# Side-chain replacements in a minibinder against an ester cyclase

The target is an ester cyclase from Actinomycetes.

Target sequence: MGLDNKTAARRVLEEVFPANDQEALRDLVSDQFVNHEAPEGTPPGLQGITMFMDILNRAFSDQHWEIHDVIAEGDKVVIRCTHSGVHTGEYFGLPASGRRFAYKQMHILRMADGKGAEHWAVRDDATLMRQLTA

Starting binder: MSFLERAWSYLKMAFNYVANQIKKLKESGSLKELEALINIFEQLAKDFKEVAKHFKGDKEKELKELEAKSREIVKELKKVAQ

Structure prediction before any mutation:
């Protein structure tokens, strides 16, 4: 039970997001996904996280999520990771800088029926911004 | 989602994401980061104005308000830069 949830959550960051694989994302995330960290203006549900994945793919190349810990208890999975890549496209108004970035993230996913249903996170956005504007 | 609706959503997301970063930069900000924010909000103001032409009603009003907010933020950031 927890192992299946760990595997699904890990796959979203390790495989699906780097590949911008919208079909695989649909298989791993609920249509009614709730993202508490989404900036205001983000569409609800699966549409919103799909759009965010595409935004990242357009802004960054050579993307990688290096997973450091995956911990599951009940219906929650916690992931500690580092997101890295190269800033080769526009990112929320920041023009491409060509800089390589790496910053820390912590994610909590609530899982339902083998799919991500709800999401909280802390991302070190200050480090990202400093690296992209240096 | 249509191209115009995606643009409307993306511009709101960009505004809110970058506005949230201002609070963090005021605590530790550099001149380079401040100049980048000014440039972003100047471009957002132009984009809000252009996209607003393609909507009516609440979305048009919202985009015009975000244009005005973006221009006010530029004004305030320029004061800090000088």
């Amino acid at each position: 039970m927890g192992l299946d949830n760990k595997t699904a959550a890990r796959r979203v960051l390790e495989e699906v997001f780097p590949a911008n694989d919208q079909e695989a994302l649909r298989d791993l995330v609920s249509d009614q996904f709730v993202n508490h960290e989404a900036p205001e203006g983000t569409p609800p549900g699966l549409q919103g996280i799909t759009m965010f994945m595409d935004i990242l793919n357009r802004a960054f190349s050579d993307q990688h999520w290096e997973i450091h810990d995956v911990i599951a208890e009940g219906d929650k999975v916690v992931i500690r990771c580092t997101h890295s890549g190269v800033h080769t496209g526009e990112y929320f108004g920041l023009p491409a800088s060509g800089r390589r970035f790496a910053y820390k993230q912590m994610h909590i996913l609530r899982m339902a029926d083998g799919k991500g249903a709800e999401h909280w996170a802390v991302r070190d956005d200050a480090t990202l911004m400093r690296q992209l504007t240096a | 989602m249509s191209f115009l609706e995606r643009a409307w959503s993306y511009l709101k997301m960009a505004f809110n994401y970058v506005a949230n970063q201002i609070k963090k930069l005021k605590e530790s900000g550099s001149l380079k980061e401040l100049e980048a924010l000014i440039n972003i909000f100047e471009q957002l103001a132009k984009d809000f104005k252009e996209v607003a032409k393609h909507f009516k009603g609440d979305k048009e009003k919202e985009l015009k308000e975000l244009e005005a907010k973006s221009r006010e933020i530029v004004k305030e950031l320029k004061k800090v830069a000088q």

Every structure here, and every verdict on whether a replacement strengthens, weakens or preserves binding, is computed rather than measured.

## Helix 1 and the target loop around Gly41

The first variant, Asn16Asp on the binder's helix 1, ranks far lower than the starting design, which remains the reference. Asn16 lies against target Glu40 and hydrogen-bonds to its backbone, whereas the aspartate variant cannot be placed reliably. Aspartate has nearly the same shape, so the likely trouble is chemical: it lacks the amide donor and brings a negative charge up to a glutamate.

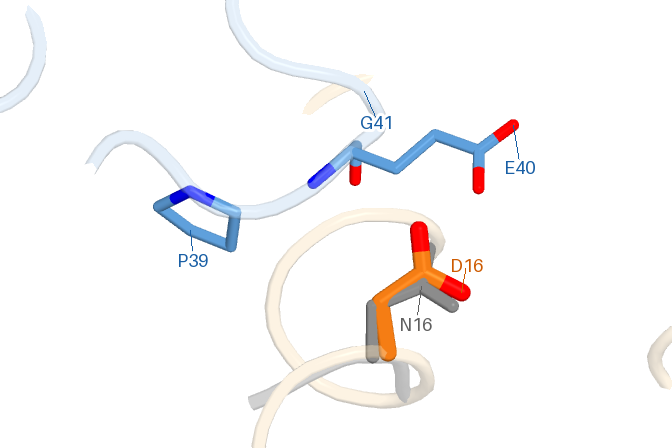
Asn16Asp laid onto the reference pose, with the old side chain in gray, the new one in orange and target Pro39, Glu40 and Gly41 in blue. In every panel, a dashed line is a polar contact in that particular model; a bond that most other predictions lack is treated as absent in the text.

Ser9Tyr, two turns earlier, ranks higher and becomes the reference. Serine reaches only target Met51, while tyrosine also covers Thr42 and Pro43, probably burying more nonpolar surface. Elsewhere, binder Lys24 gains a salt bridge to target Asp125, and binder Met13 loses contact with target Gly41.

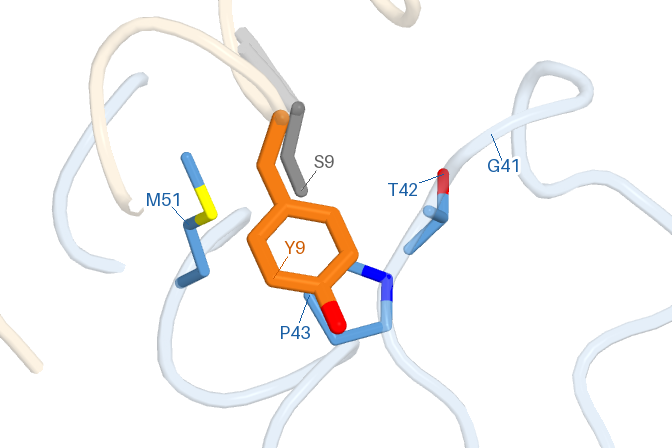
Ser9Tyr with target Gly41, Thr42, Pro43 and Met51.

With Tyr10Phe + Tyr17Trp, both on helix 1, the design ranks far lower. In the reference, Tyr10 hydrogen-bonds to target Glu90 and the Phe92 backbone, and Tyr17 to target Asp125. Without those hydroxyls the binder sits differently, with Phe10 toward target Pro39 and Trp17 bonded to target Asp54. The hydroxyls may set the helix's register, although the bulk of tryptophan could also be responsible.

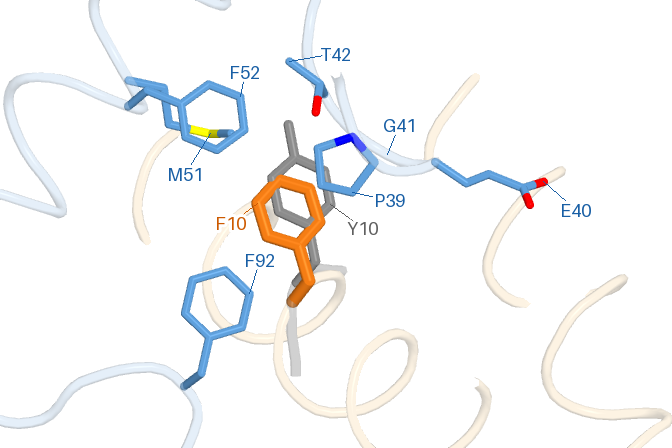
Tyr10Phe, with the old binder laid onto the new pose, near target Pro39, Glu40, Thr42, Met51 and Phe92.

Lys12Asp + Ala14Gly, in the middle of helix 1, also ranks far lower. Lys12 normally rests on target Gly41 and Ala14 on target Phe92, but this variant has no dependable pose. Aspartate may be repelled by target Glu40, while glycine removes a packing methyl group and tends to loosen helices. The two effects cannot be separated here.

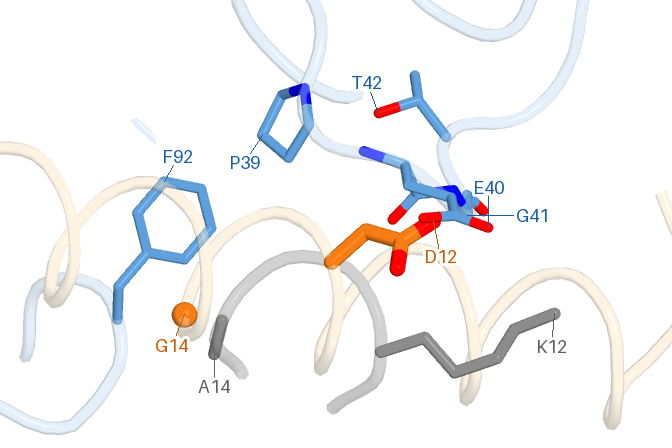
Lys12Asp + Ala14Gly laid onto the reference pose, beside target Glu40, Gly41 and Phe92.

## The target surface around Phe92 and its C-terminal helix

On its own, Tyr17Val ranks far lower than the reference. The tyrosine fits against target Pro39, Tyr91 and Phe92 while bonding to Asp125. Valine offers neither the reach nor the hydroxyl, which probably explains why the binder moves, leaving Val17 against target Lys76 and Val78.

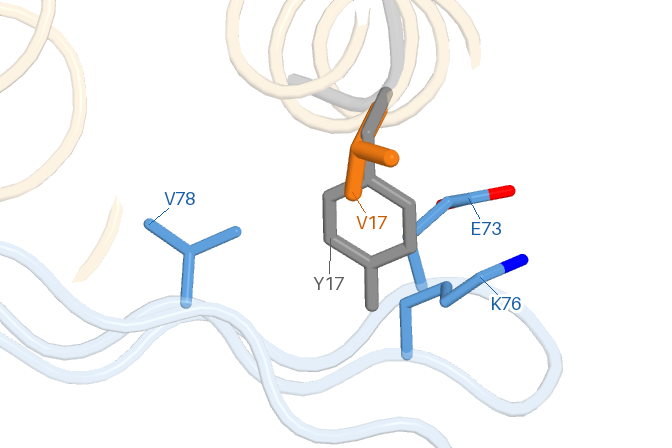
Tyr17Val, with the old binder laid onto the new pose, near target Glu73, Lys76 and Val78.

Tyr10Phe + Glu33Arg alters both binder helices and ranks far lower. No convincing complex emerges. Phenylalanine cannot make the hydrogen bonds of Tyr10, and where Glu33 lies against target Arg130, a second arginine would bring like charges together. Either could account for the drop.

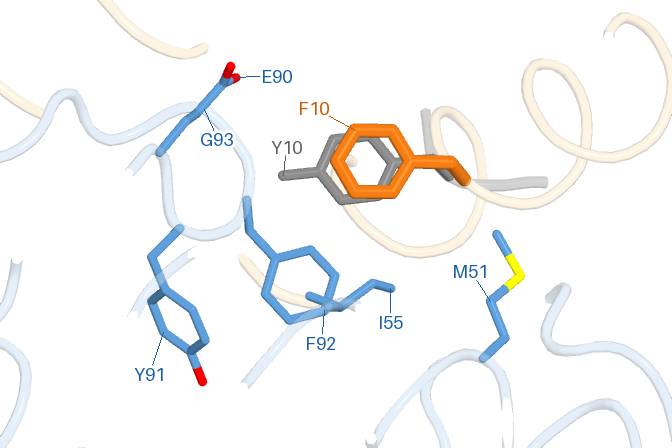
Tyr10Phe with target Met51, Ile55, Glu90 and Phe92.

The charge reversal Lys32Glu, on helix 2, ranks far lower as well. Lys32 touches target Ala134, the last residue of the chain, and with glutamate the binder's placement becomes uncertain. That one peripheral contact does not readily explain so large an effect.

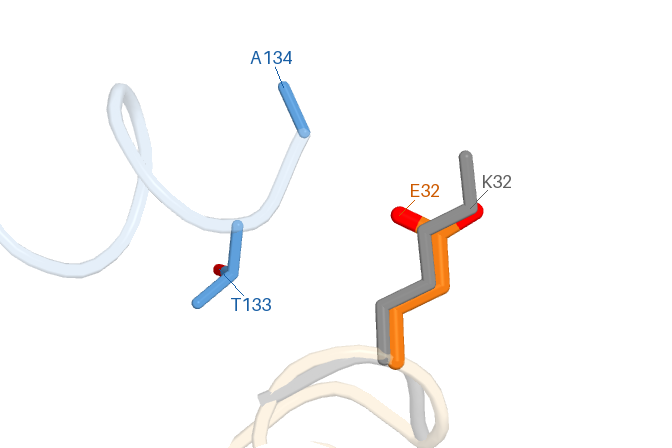
Lys32Glu laid onto the reference pose, beside target Thr133 and Ala134.

Back on helix 1, Ala14Tyr gives a far lower rank. The alanine methyl sits directly against target Phe92, and the tyrosine variant finds no settled pose. The helix probably approaches too closely here to admit a ring.

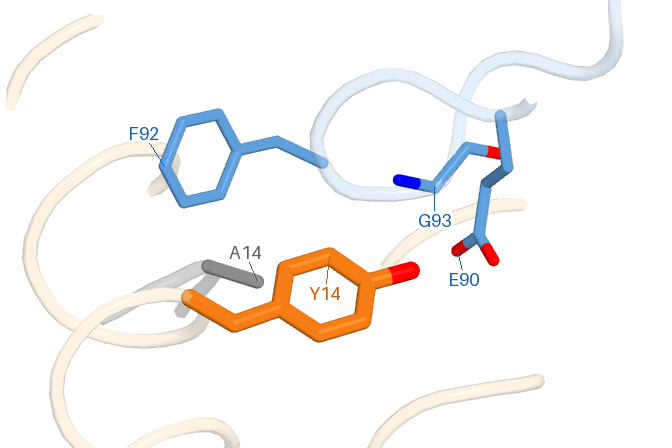
Ala14Tyr with target Glu90, Phe92 and Gly93.

The neighboring replacements Tyr9Gln + Tyr10Leu rank far lower. The reference has one ring on target Thr42, Pro43 and Met51 and the other on Ile55 and Phe92, and without them the pose is unreliable. Lost aromatic surface and the missing Tyr10 hydrogen bonds are both plausible causes.

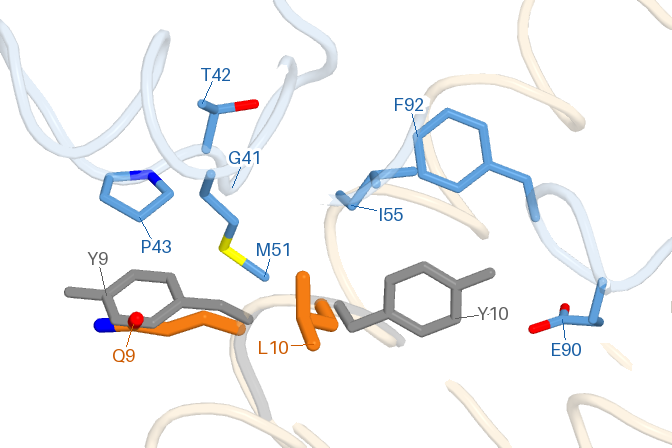
Tyr9Gln + Tyr10Leu laid onto the reference pose, with target Pro43, Met51, Ile55, Glu90 and Phe92.

Lys24Ser, late in helix 1, ranks far higher and joins Tyr9 in the reference. The lysine's salt bridge to target Asp125 disappears, serine makes no lasting contact, and binder Leu25 comes away from target Ala126. These losses do not explain the gain. One possibility is that lysine competes with binder Tyr17 for Asp125, and that an exposed salt bridge repays little of the cost of ordering a long side chain.

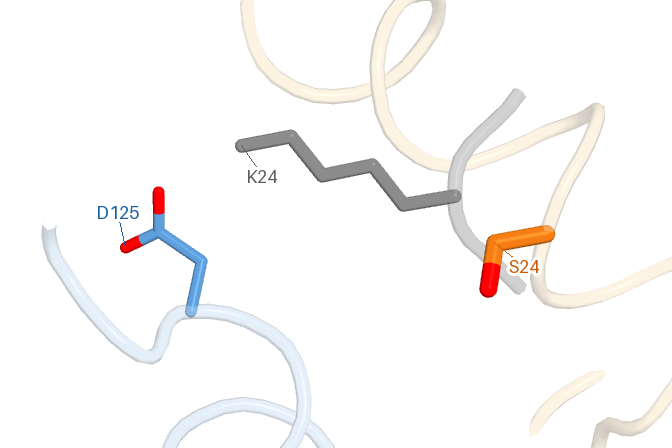
Lys24Ser with target Asp125.

## The nonpolar patch of target Met51, Ile55 and Phe92, and its rim

Against this reference, Met13Glu + Glu33Arg ranks far lower. Met13, on helix 1, nestles among target Thr42, Met51, Ile55 and Phe92, and the variant cannot be positioned with confidence. Burying a carboxylate there should be costly, though placing Arg33 beside target Arg130 may contribute too.

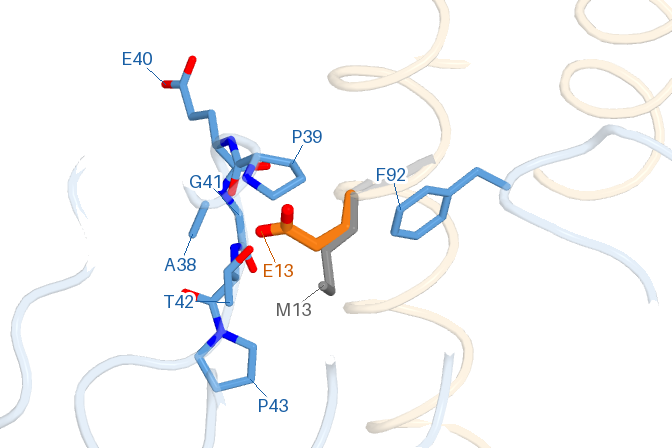
Met13Glu laid onto the reference pose, with target Pro39, Glu40, Thr42 and Phe92.

Tyr10Leu + Ala14Leu likewise ranks far lower. Leu10 keeps only target Ile55, giving up the packing and hydrogen bonds at Glu90 and Phe92. Leu14 still meets target Phe92, but binder Met13 loses both that residue and Ile55, as though extra bulk were propping the helix away. A new hydrogen bond from binder Tyr17 to target Tyr91 does not compensate, and neither leucine can be blamed alone.

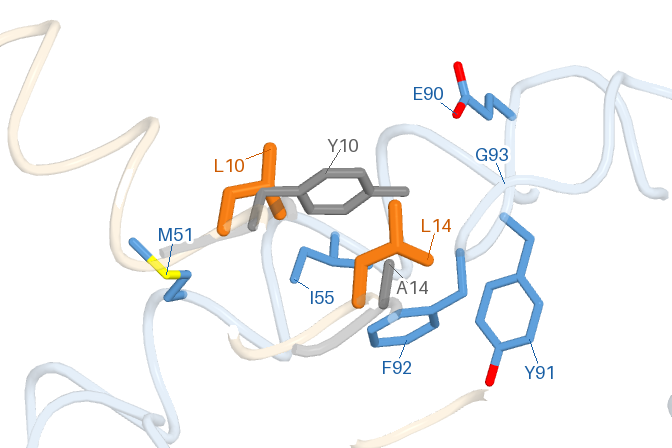
Tyr10Leu + Ala14Leu with target Ile55, Glu90, Tyr91 and Phe92.

For Tyr9Phe + Lys12Glu, the rank is again far lower. Tyr9 contacts target Pro43 and Met51, and Lys12 target Gly41, whereas the variant has no well-defined pose. Because phenylalanine preserves the ring, suspicion falls on the new acid near target Glu40, but the pairing leaves that unproven.

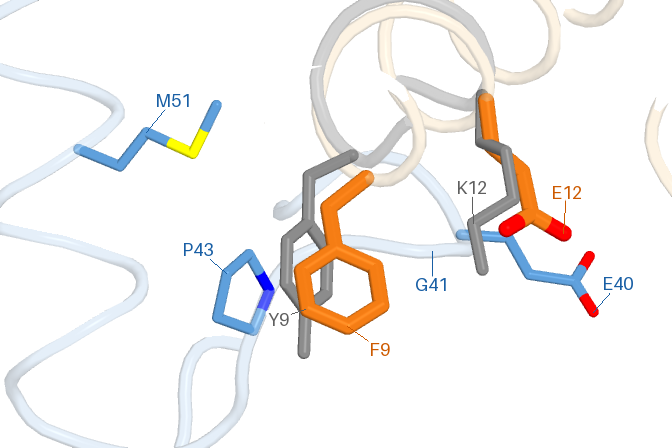
Tyr9Phe + Lys12Glu laid onto the reference pose, with target Glu40, Gly41, Pro43 and Met51.

Met1Arg + Ile40Val, at the binder's N-terminus and on helix 2, ranks about level with the reference and is not carried forward. Arg1 gives up the methionine's contact with target Gln47, while Val40 lies on target Gly93 and Leu94 just as isoleucine does. The terminal contact seems dispensable, and the smaller branched side chain adequate.

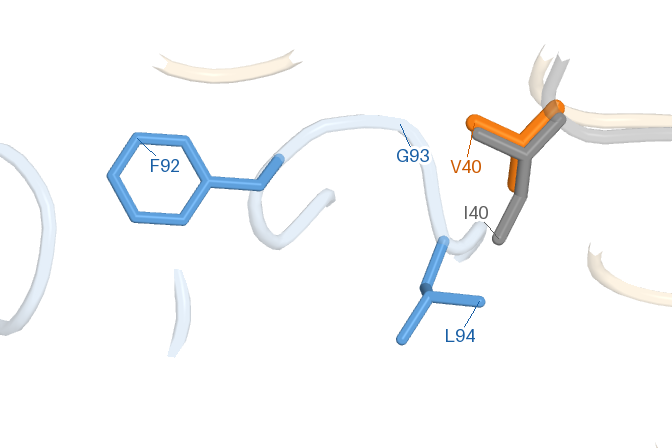
Ile40Val with target Phe92, Gly93 and Leu94.

Early in helix 1, Arg6Pro ranks far lower. Arginine lies along target Met51 and forms a salt bridge with Asp54. Proline only grazes Met51, and binder Met1 loses target Gln47. Besides offering little to this surface, proline lacks a backbone NH and probably distorts the helix.

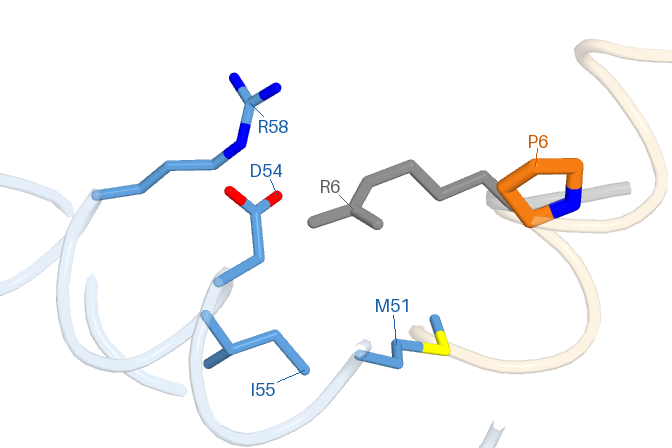
Arg6Pro with target Met51, Asp54, Ile55 and Arg58.

Arg6Tyr + Leu25Val, at opposite ends of helix 1, ranks higher, and both replacements enter the reference. Tyr6 stays on target Met51, trades the Asp54 salt bridge for a hydrogen bond, and removes a positive charge from beside target Arg58. Binder position 25 only brushes target Met129 before and after, while binder Glu33 gains contact with that methionine. Relief of repulsion is an attractive explanation, but no variant isolates either replacement.

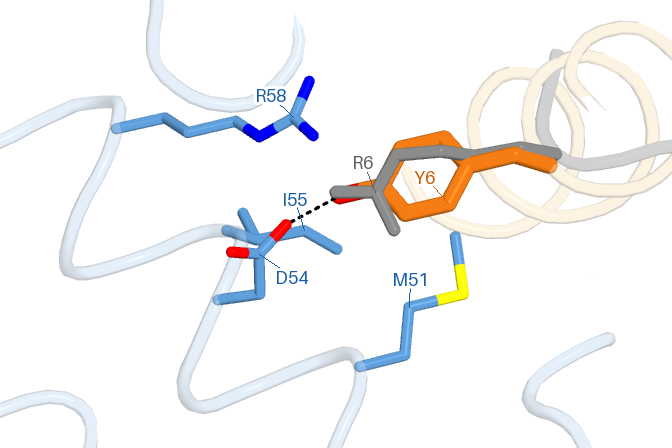
Arg6Tyr with target Met51, Asp54, Ile55 and Arg58.

Met13Gln ranks far lower than the updated reference. The methionine's contacts with target Thr42, Met51, Ile55 and Phe92 give way to an uncertain pose. Glutamine is uncharged and similar in length, which suggests that polarity alone is enough to upset this patch.

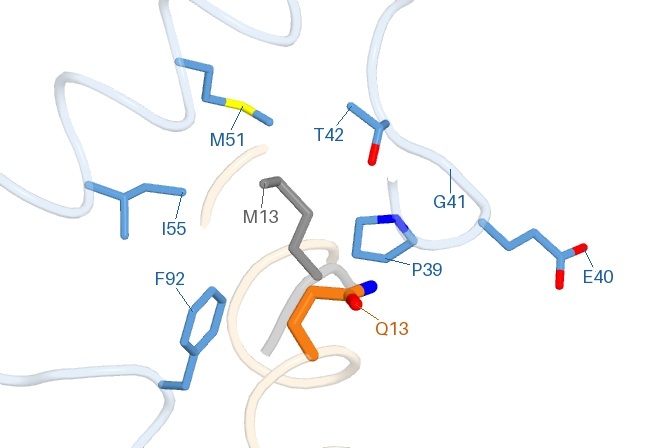
Met13Gln with target Thr42, Met51, Ile55 and Phe92.

## The interface as a whole

The best design carries Arg6Tyr + Ser9Tyr + Lys24Ser + Leu25Val. It ranks far higher than the start, and its interface is predicted with confidence.

Final binder: MSFLEYAWYYLKMAFNYVANQIKSVKESGSLKELEALINIFEQLAKDFKEVAKHFKGDKEKELKELEAKSREIVKELKKVAQ

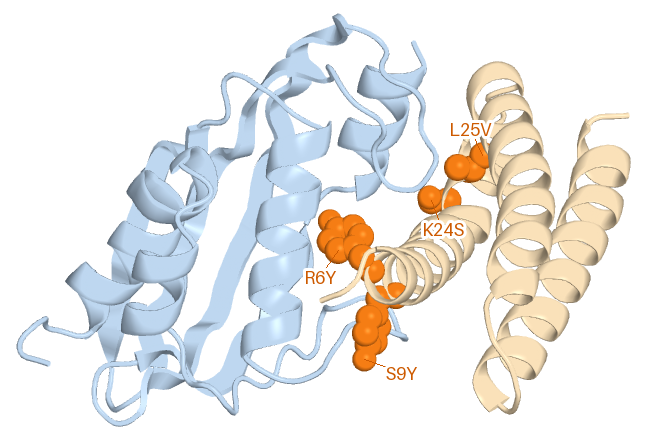
The final complex, with the target in pale blue, the binder in pale orange and the side chains that differ from the start as orange spheres.

The predictions favor a binder whose first helix covers target Met51, Ile55 and Phe92, with hydrogen bonds around the edge. At the center, they prefer a nonpolar methionine at binder position 13 and a small alanine at 14. Tyrosines at 10 and 17 combine ring packing with bonds to target Glu90 and Asp125, although position 10 is only ever changed alongside another. Toward the target's Gly41 loop, the favored residues are tyrosine at 9 and a neutral hydrogen-bond donor, asparagine, at 16.

Farther out, serine at 24 is favored over a salt-bridging lysine, and tyrosine at 6 appears to suit the mixed charges of target Asp54 and Arg58. Helix 2 adds support through Glu33 and a branched nonpolar residue at 40, which, like position 1, seems to allow some variation.

The predictions argue against polar residues at 13, a large ring at 14, a short side chain at 17, proline at 6 and acids at 16 or 32. Acids at 12, glycine or leucine at 14 and arginine at 33 are also suspect, though only on the evidence of paired replacements.